# Side-chain swaps in a minibinder against a bacterial MITD1 C-terminal phospholipase D-like domain-containing protein

Target sequence (possibly one domain of the protein): MSFDDLFGKYLSWVRTITVTDPYIRLFHQIRNFMELLETILRFRTSGEEIHVHLVTCAEEGKPMQQLDQLTRIQESAQELGVYVTWTFDNSGSLHARHIVTDTGWKISLDRGLDIFLPYPMNDAFSFANKMQQFRRCRAFEVTYIRLQKQGCQALYED

Starting minibinder, 65 residues: MRRFERFVEELERLVEELRERFGADVEPRMPDTGNGVVVVITLKFPELTAEELREIIRAVHERLD

Backbone model:
């Protein structure tokens, strides 16, 4: 299972996506963000470029490693027509974890993108191939919201 | 009105099945904002396998179409 099932339905005709998650700081969290970018690429319906903006917090211990990893993702995604930018929120009050599309969807996630439990690394040669379908997911909550556009109503279906 | 009522009825059966089979909850809401209807659907999952999660999500998404 991948983010395809959670998000793919909501990515049709999207050109701008804002991802907010205070915890895109450590390597596995940044990998989760990269998995989201892969889903965005798989469900792209326009030939035009897609802009993904990330709002997160700076990693206190290793901020240069976080920045380097985001830059590598930005460079790699740009080659495929996905432009990644980010903002570091320094207010100390960022709590939101959601994805907002320019097509009027908001998807809120109580755990952000940290949904899947990691596999054990060293004992997973042949077992990893057999256990991928049994990969455990953390308990979590997702809320799908169809937003009303201010001043211009894009209605839920008649 | 009748289309929404049928949607709620089918969703209610699905919600009961998902709770019994997986311990999952689905909470559909359509609050009226005075200028239109906003669809809000919350899914709550216990710790499940990826395949169990996929089955639930696909079932809910099929009802949204």
């Amino acid at each position: 299972m991948s983010f395809d099932d959670l998000f793919g339905k909501y990515l049709s005709w999207v050109r701008t996506i804002t991802v907010t998650d205070p915890y895109i700081r450590l390597f596995h969290q940044i990998r989760n963000f990269m998995e989201l970018l892969e889903t965005i690429l798989r469900f792209r319906t326009s030939g035009e470029e897609i802009h993904v903006h990330l709002v997160t917090c700076a990693e206190e211990g290793k901020p240069m490693q976080q920045l380097d990893q985001l830059t590598r993702i930005q460079e790699s995604a740009q080659e495929l027509g996905v432009y990644v930018t980010w903002t570091f929120d320094n207010s100390g009050s960022l709590h939101a974890r959601h994805i907002v599309t320019d097509t009027g969807w908001k998807i809120s996630l109580d755990r952000g993108l940290d949904i899947f439990l990691p596999y054990p690394m060293n004992d997973a040669f042949s077992f990893a191939n057999k256990m991928q379908q049994f990969r455990r997911c953390r308990a979590f909550e997702v809320t799908y919201i169809r937003l009303q556009k201010q001043g211009c109503q894009a209605l839920y279906e008649d | 009105m009748r289309r929404f009522e049928r949607f709620v009825e089918e969703l209610e059966r699905l919600v009961e099945e998902l709770r019994e089979r997986f311990g999952a909850d689905v909470e559909p809401r359509m609050p009226d904002t005075g200028n239109g209807v906003v669809v809000v659907i919350t899914l709550k999952f216990p710790e499940l396998t990826a395949e169990e999660l996929r089955e639930i999500i696909r079932a809910v998404h099929e009802r949204l179409d």

The site comprised a target strand (Ala139 to Arg146), the loop preceding it and the N-terminal helix. Binder residues 39 to 45, largely its second strand, paired with the target strand, while the binder's second helix laid Leu53, Ile57 and His61 across the adjoining surface. All structures and binding outcomes were computational predictions, not measurements.

Each variant was built from and compared with the reference, the best design so far. Target residues are labelled as such, and all others belong to the binder.

## 1. Ile41Val/Leu53Phe/Arg58Pro

Ile41Val/Leu53Phe/Arg58Pro ranked far worse than the starting design. Val41 kept its strand pairing, Phe53 exchanged target Met1 for target Leu6, and Pro58 gave up the salt bridge to target Asp5. Ala50 also lost its backbone hydrogen bond to target Arg135. Proline or the bulkier ring may have disturbed the helix, but neither was tested alone.

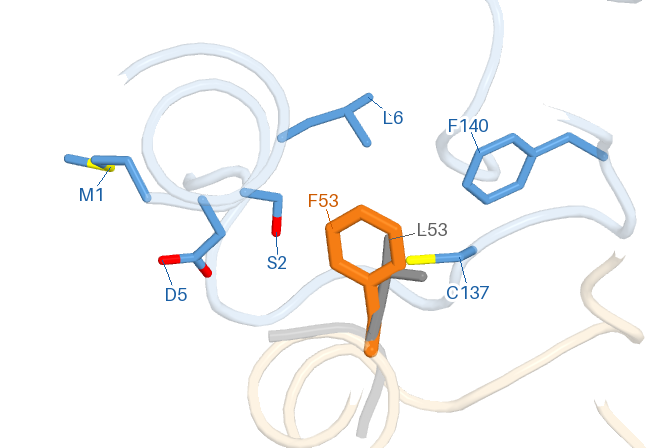
Leu53Phe near target Leu6, Cys137 and Phe140, with the old side chain gray, the new one orange and target residues blue. Throughout, dashed lines are the polar contacts of just the one model drawn; a bond that most other predictions lack is treated as absent in the text.

## 2. Val39Glu

Val39Glu left the ranking essentially unchanged and was not kept. This loop residue still bonded to target Arg146 through the backbone, which either side chain allowed in this setting.

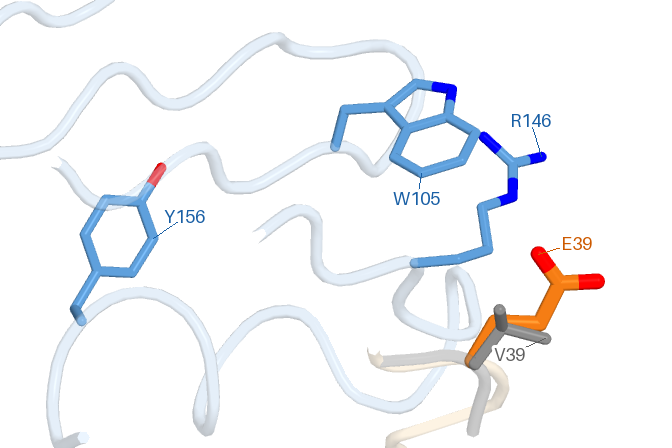
Val39Glu beside target Trp105 and Arg146.

## 3. Gly36Glu

With Gly36Glu, the modelled interface deteriorated. The loop glycine had only grazed target Gln148, whereas glutamate formed a backbone hydrogen bond with it. The contacts did not explain the decline, though the loop may benefit from glycine's flexibility.

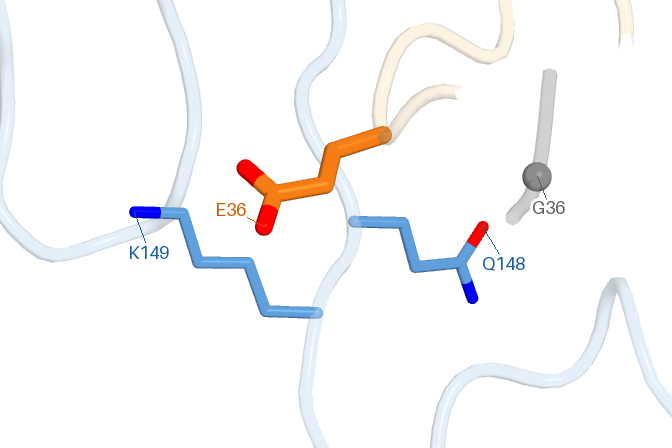
Gly36Glu near target Gln148 and Lys149, with the old binder superposed on the new pose.

## 4. His61Tyr

The single swap His61Tyr ranked far worse. Tyrosine still lay against target Lys9 and Tyr10 and added a backbone hydrogen bond to the lysine, but histidine's hydrogen bond to target Tyr10 disappeared. So did the Glu47 salt bridge to target Arg136. The smaller imidazole ring probably offered better bonding geometry at this helical position.

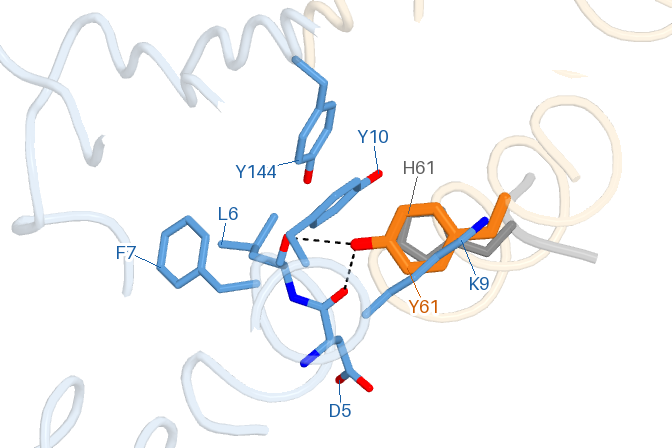
His61Tyr among target Lys9, Tyr10 and Tyr144.

## 5. Leu48Ile

Leu48Ile ranked level with the reference and was set aside. The loop's backbone hydrogen bond to target Cys137 persisted, apparently indifferent to side-chain branching.

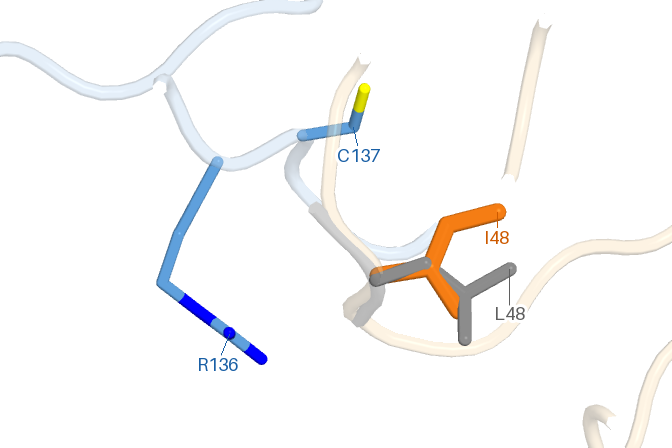
Leu48Ile beside target Arg136 and Cys137.

## 6. Arg3Tyr/Asn35Leu/Ile57Lys

The modelled interface deteriorated sharply with Arg3Tyr/Asn35Leu/Ile57Lys, and the binder could no longer be placed reliably. Loop residues Arg3 and Asn35 had been peripheral, whereas Ile57 had rested against target Asp5 and Leu6. A charge beside that leucine was a plausible cause, although the swaps were not separated.

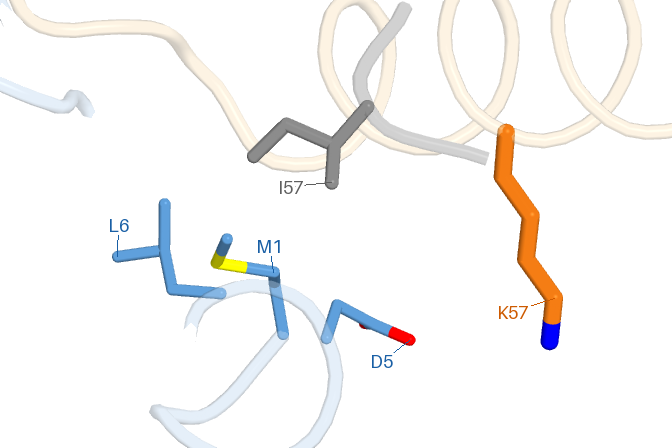
Ile57Lys near target Met1, Asp5 and Leu6, with the variant superposed on the reference pose.

## 7. Leu43Glu

Leu43Glu ranked far worse, leaving the binding mode uncertain. In mid-strand, leucine had paired with the backbone of target Val142 and nestled against target Val142 and Tyr144. Burying a carboxylate on this largely nonpolar patch probably carried a heavy desolvation cost.

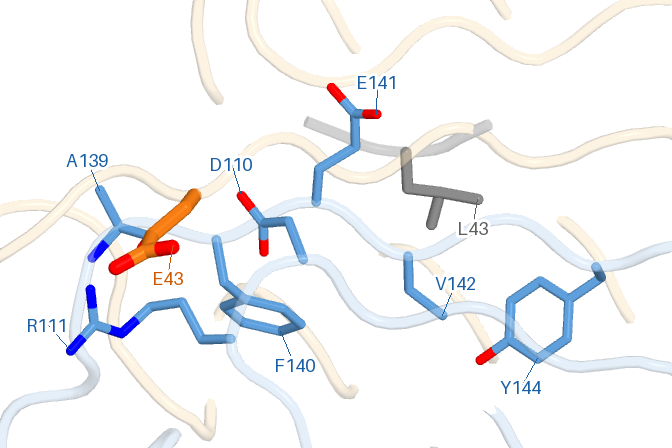
Leu43Glu near target Val142 and Tyr144, with the variant overlaid on the reference pose.

## 8. Arg54Val

Arg54Val made no appreciable difference to the ranking and was not retained. Valine contacted target Asp5 as arginine had, suggesting that this helical position did not need a positive charge.

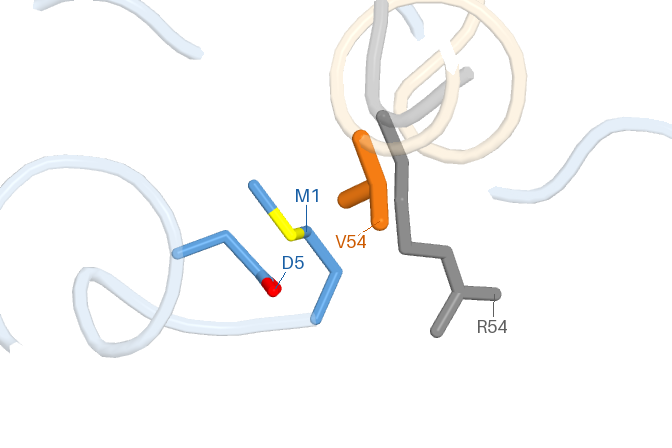
Arg54Val beside target Met1 and Asp5.

## 9. Gly36Ile/Ile41Leu/Ile57Met

The variant Gly36Ile/Ile41Leu/Ile57Met ranked worse. Ile36 reached target Lys149, Leu41 preserved the strand pairing, and Met57 extended to target Tyr144, while Arg58 lost its salt bridge to target Asp5. Replacing Gly36 again accompanied a decline, but no single swap could be blamed.

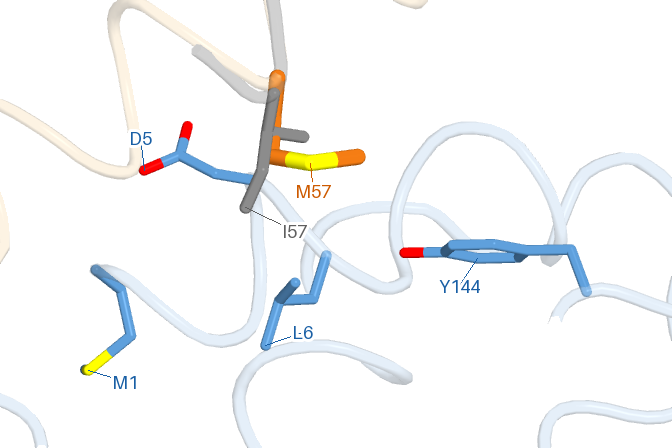
Ile57Met among target Asp5, Leu6 and Tyr144.

## 10. Val37Arg/Ile57Met

With Val37Arg/Ile57Met, the modelled interface improved, and this variant replaced the starting design as the reference. Loop residue 37, previously marginal, gained a backbone hydrogen bond to target Gln148. Met57 stayed against target Asp5 and Leu6 and reached target Tyr144, while Leu53 added target Leu6 and Phe116. The Arg58 salt bridge was again lost.

Flexible methionine may fit this hydrophobic surface well. However, it was also present in variant 9, so the gain could be assigned only to the pair.

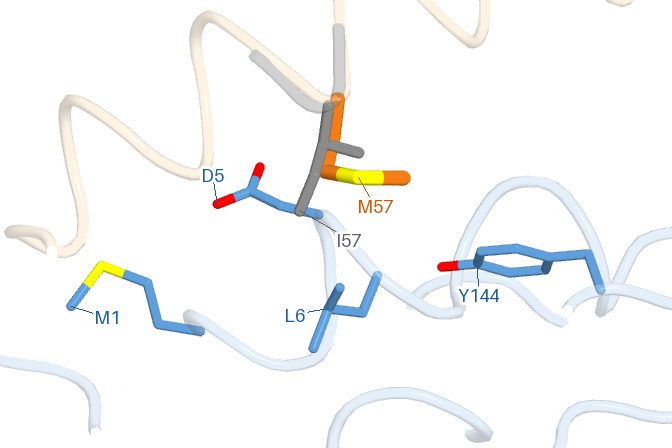
Ile57Met with target Met1, Asp5, Leu6 and Tyr144.

## 11. Val39Leu/Leu43Ile/Phe45Val

Val39Leu/Leu43Ile/Phe45Val ranked better, and all three swaps were carried forward. Ile43 and Val45 preserved the backbone bonds and nonpolar contacts with target Val142 and Phe140, respectively. Leu39 lacked the bond to target Arg146 here, although later comparisons showed it in this same design.

No new contact explained the gain. Isoleucine and valine are β-branched and favor extended conformations, so they may have steadied the pairing strand.

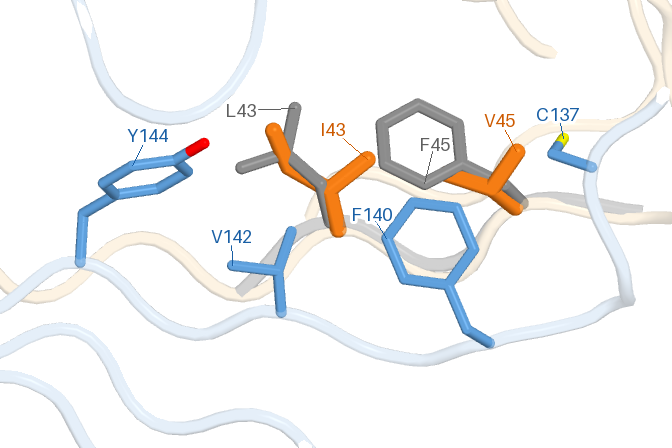
Leu43Ile/Phe45Val facing target Phe140, Val142 and Tyr144.

## 12. Lys44Leu

The ranking held steady with Lys44Leu, so lysine stayed. Both strand side chains lay against target Glu141, suggesting that this contact relied more on their aliphatic carbons than on charge.

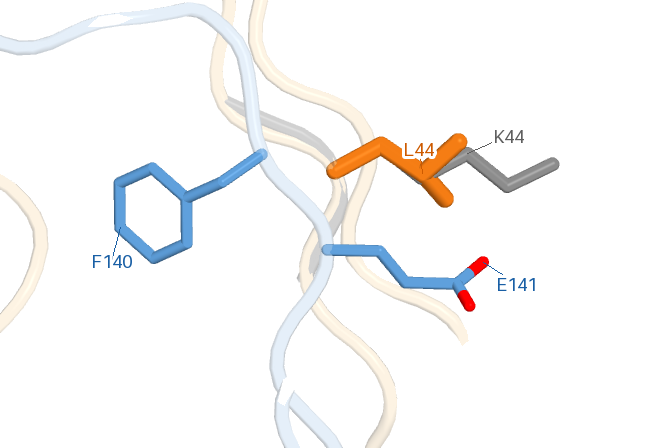
Lys44Leu beside target Phe140 and Glu141.

## 13. Leu64Tyr

Leu64Tyr improved the modelled interface and became part of the reference. In the C-terminal loop, leucine had simply leaned on target Tyr10. Tyrosine hydrogen-bonded to that residue, contacted target Lys9 and Trp105, and made a backbone hydrogen bond to the lysine. An aromatic ring bearing a hydroxyl appeared to suit this mixed polar and aromatic patch. Elsewhere, Arg58 regained its salt bridge to target Asp5, while Asp65 lost its own to target Lys9.

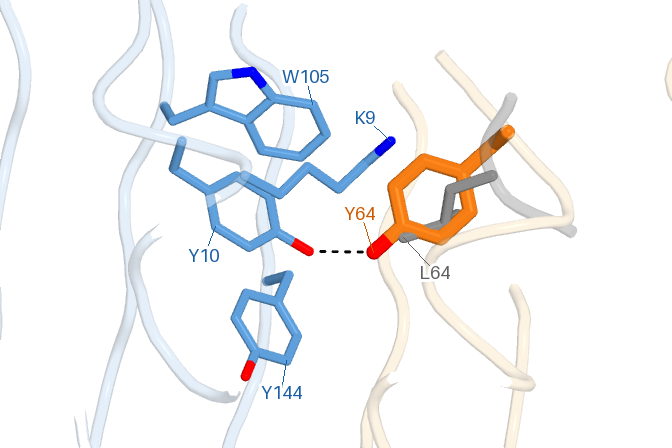
Leu64Tyr among target Lys9, Tyr10 and Trp105.

## 14. Gly36Glu/Ile41Leu/Tyr64Leu

Gly36Glu/Ile41Leu/Tyr64Leu ranked far worse. Glu36 met target Lys149 and Leu41 kept its backbone bond, but Leu64 only brushed target Lys9 and Tyr10. Glu36 and Leu64 had each been the poorer option in single swaps, so both probably contributed.

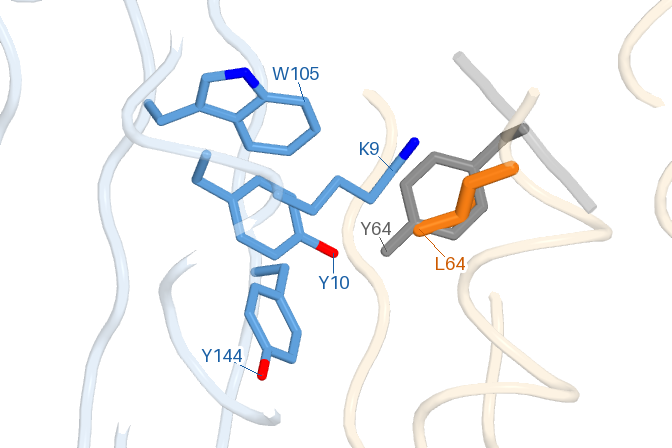
Tyr64Leu near target Lys9, Tyr10 and Trp105.

## 15. Leu39Glu/His61Asn

The modelled interface deteriorated with Leu39Glu/His61Asn. Glu39 retained the backbone bond to target Arg146. Asn61 still touched target Lys9 but lost histidine's hydrogen bonds and its contacts with target Tyr10 and Tyr144. Asparagine may have been too short to span this patch, although its effect was not isolated.

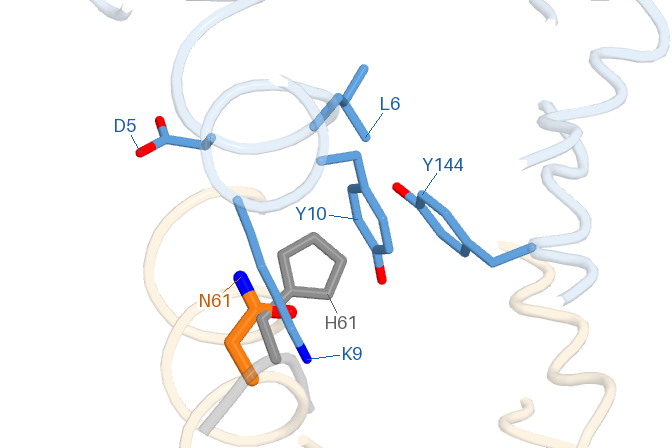
His61Asn among target Asp5, Lys9, Tyr10 and Tyr144.

## 16. Leu39Glu

Leu39Glu alone ranked worse, so the preceding decline need not have come from Asn61. The backbone bond survived, but Arg37 now sat near the like-charged target Arg146, and Tyr64 lost its hydrogen bond to target Tyr10, as it had in variant 15. Because glutamate had been neutral in variant 2, its cost apparently depended on the residue replaced or on the swaps adopted since.

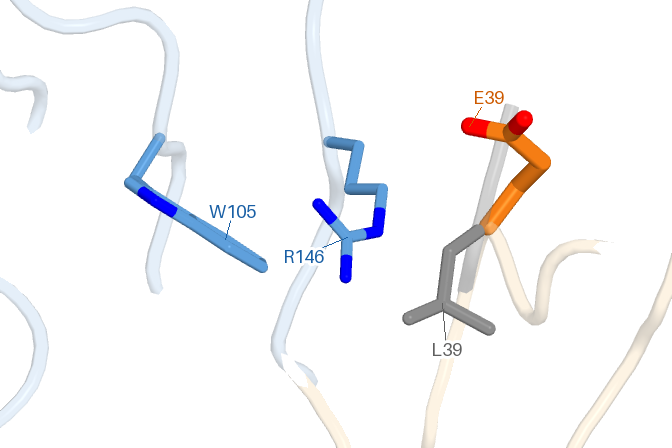
Leu39Glu beside target Trp105 and Arg146.

## 17. Ala50Gly/Glu51Arg/Tyr64Leu

The combination Ala50Gly/Glu51Arg/Tyr64Leu ranked worse. Early in the helix, Gly50 kept the backbone bond to target Arg135 but lost alanine's packing there, while Arg51 gained contact with target Phe134. Leu64 made no lasting contact. Removing tyrosine was a likely contributor, and glycine may also have loosened the helix.

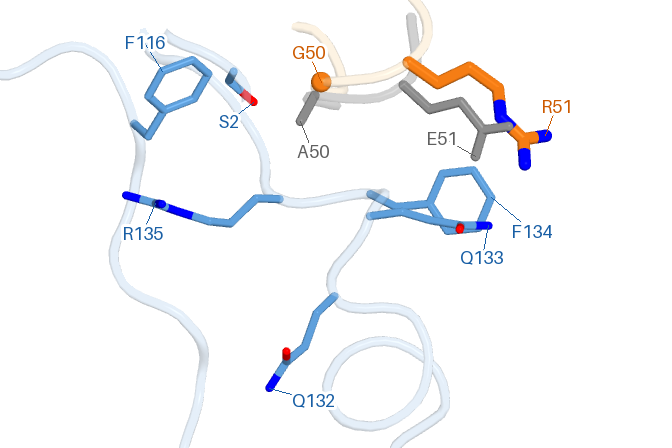
Ala50Gly/Glu51Arg near target Gln133, Phe134 and Arg135.

## 18. Leu48Met

Leu48Met ranked about the same, and the reference stood. Like isoleucine earlier, methionine preserved the bond to target Cys137, consistent with a position that acts through its backbone.

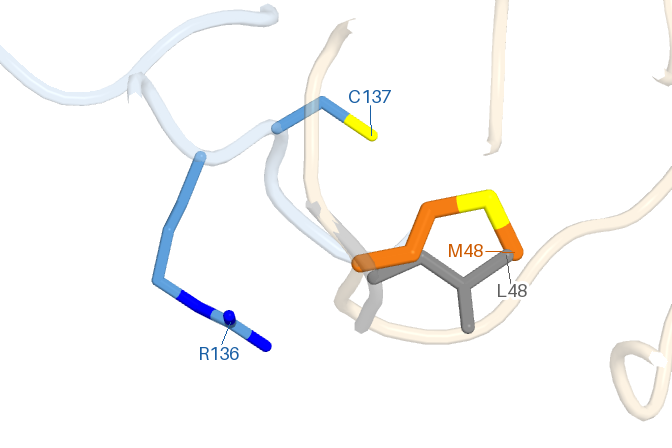
Leu48Met beside target Arg136 and Cys137.

## Final design and target preferences

The best design was variant 13, which carried Val37Arg/Val39Leu/Leu43Ile/Phe45Val/Ile57Met/Leu64Tyr. It ranked far better than the start, and its interface was predicted with confidence.

Final sequence: MRRFERFVEELERLVEELRERFGADVEPRMPDTGNGRVLVITIKVPELTAEELREIMRAVHERYD

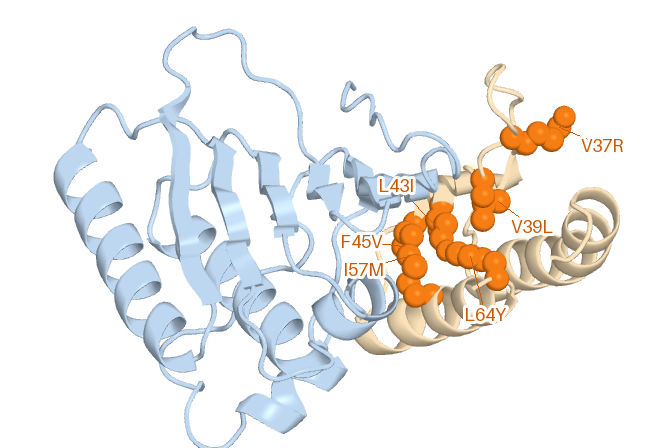
The final complex, with the target pale blue, the binder pale orange and side chains that differ from the start as orange spheres.

The predictions favored a binder strand paired along target Phe140 to Arg146, with hydrophobic side chains at 43 and 45. Isoleucine and valine there, together with Leu39, formed the best combination tried. On the helix, the preferred design placed nonpolar Leu53 and Met57 over the patch around target Leu6 and Phe140, with Arg58 beside target Asp5. Near target Lys9 and Tyr10, single swaps supported histidine at 61 and tyrosine at 64, both rings able to pack and hydrogen-bond. Positions 44, 48 and 54 tolerated the replacements tried.

The predictions disfavored glutamate at 43 and tyrosine at 61 strongly, and also glutamate at 39 in the later design. Every variant replacing Gly36 ranked worse. Lysine at 57 and proline at 58 also appeared best avoided, although that evidence came only from combined swaps.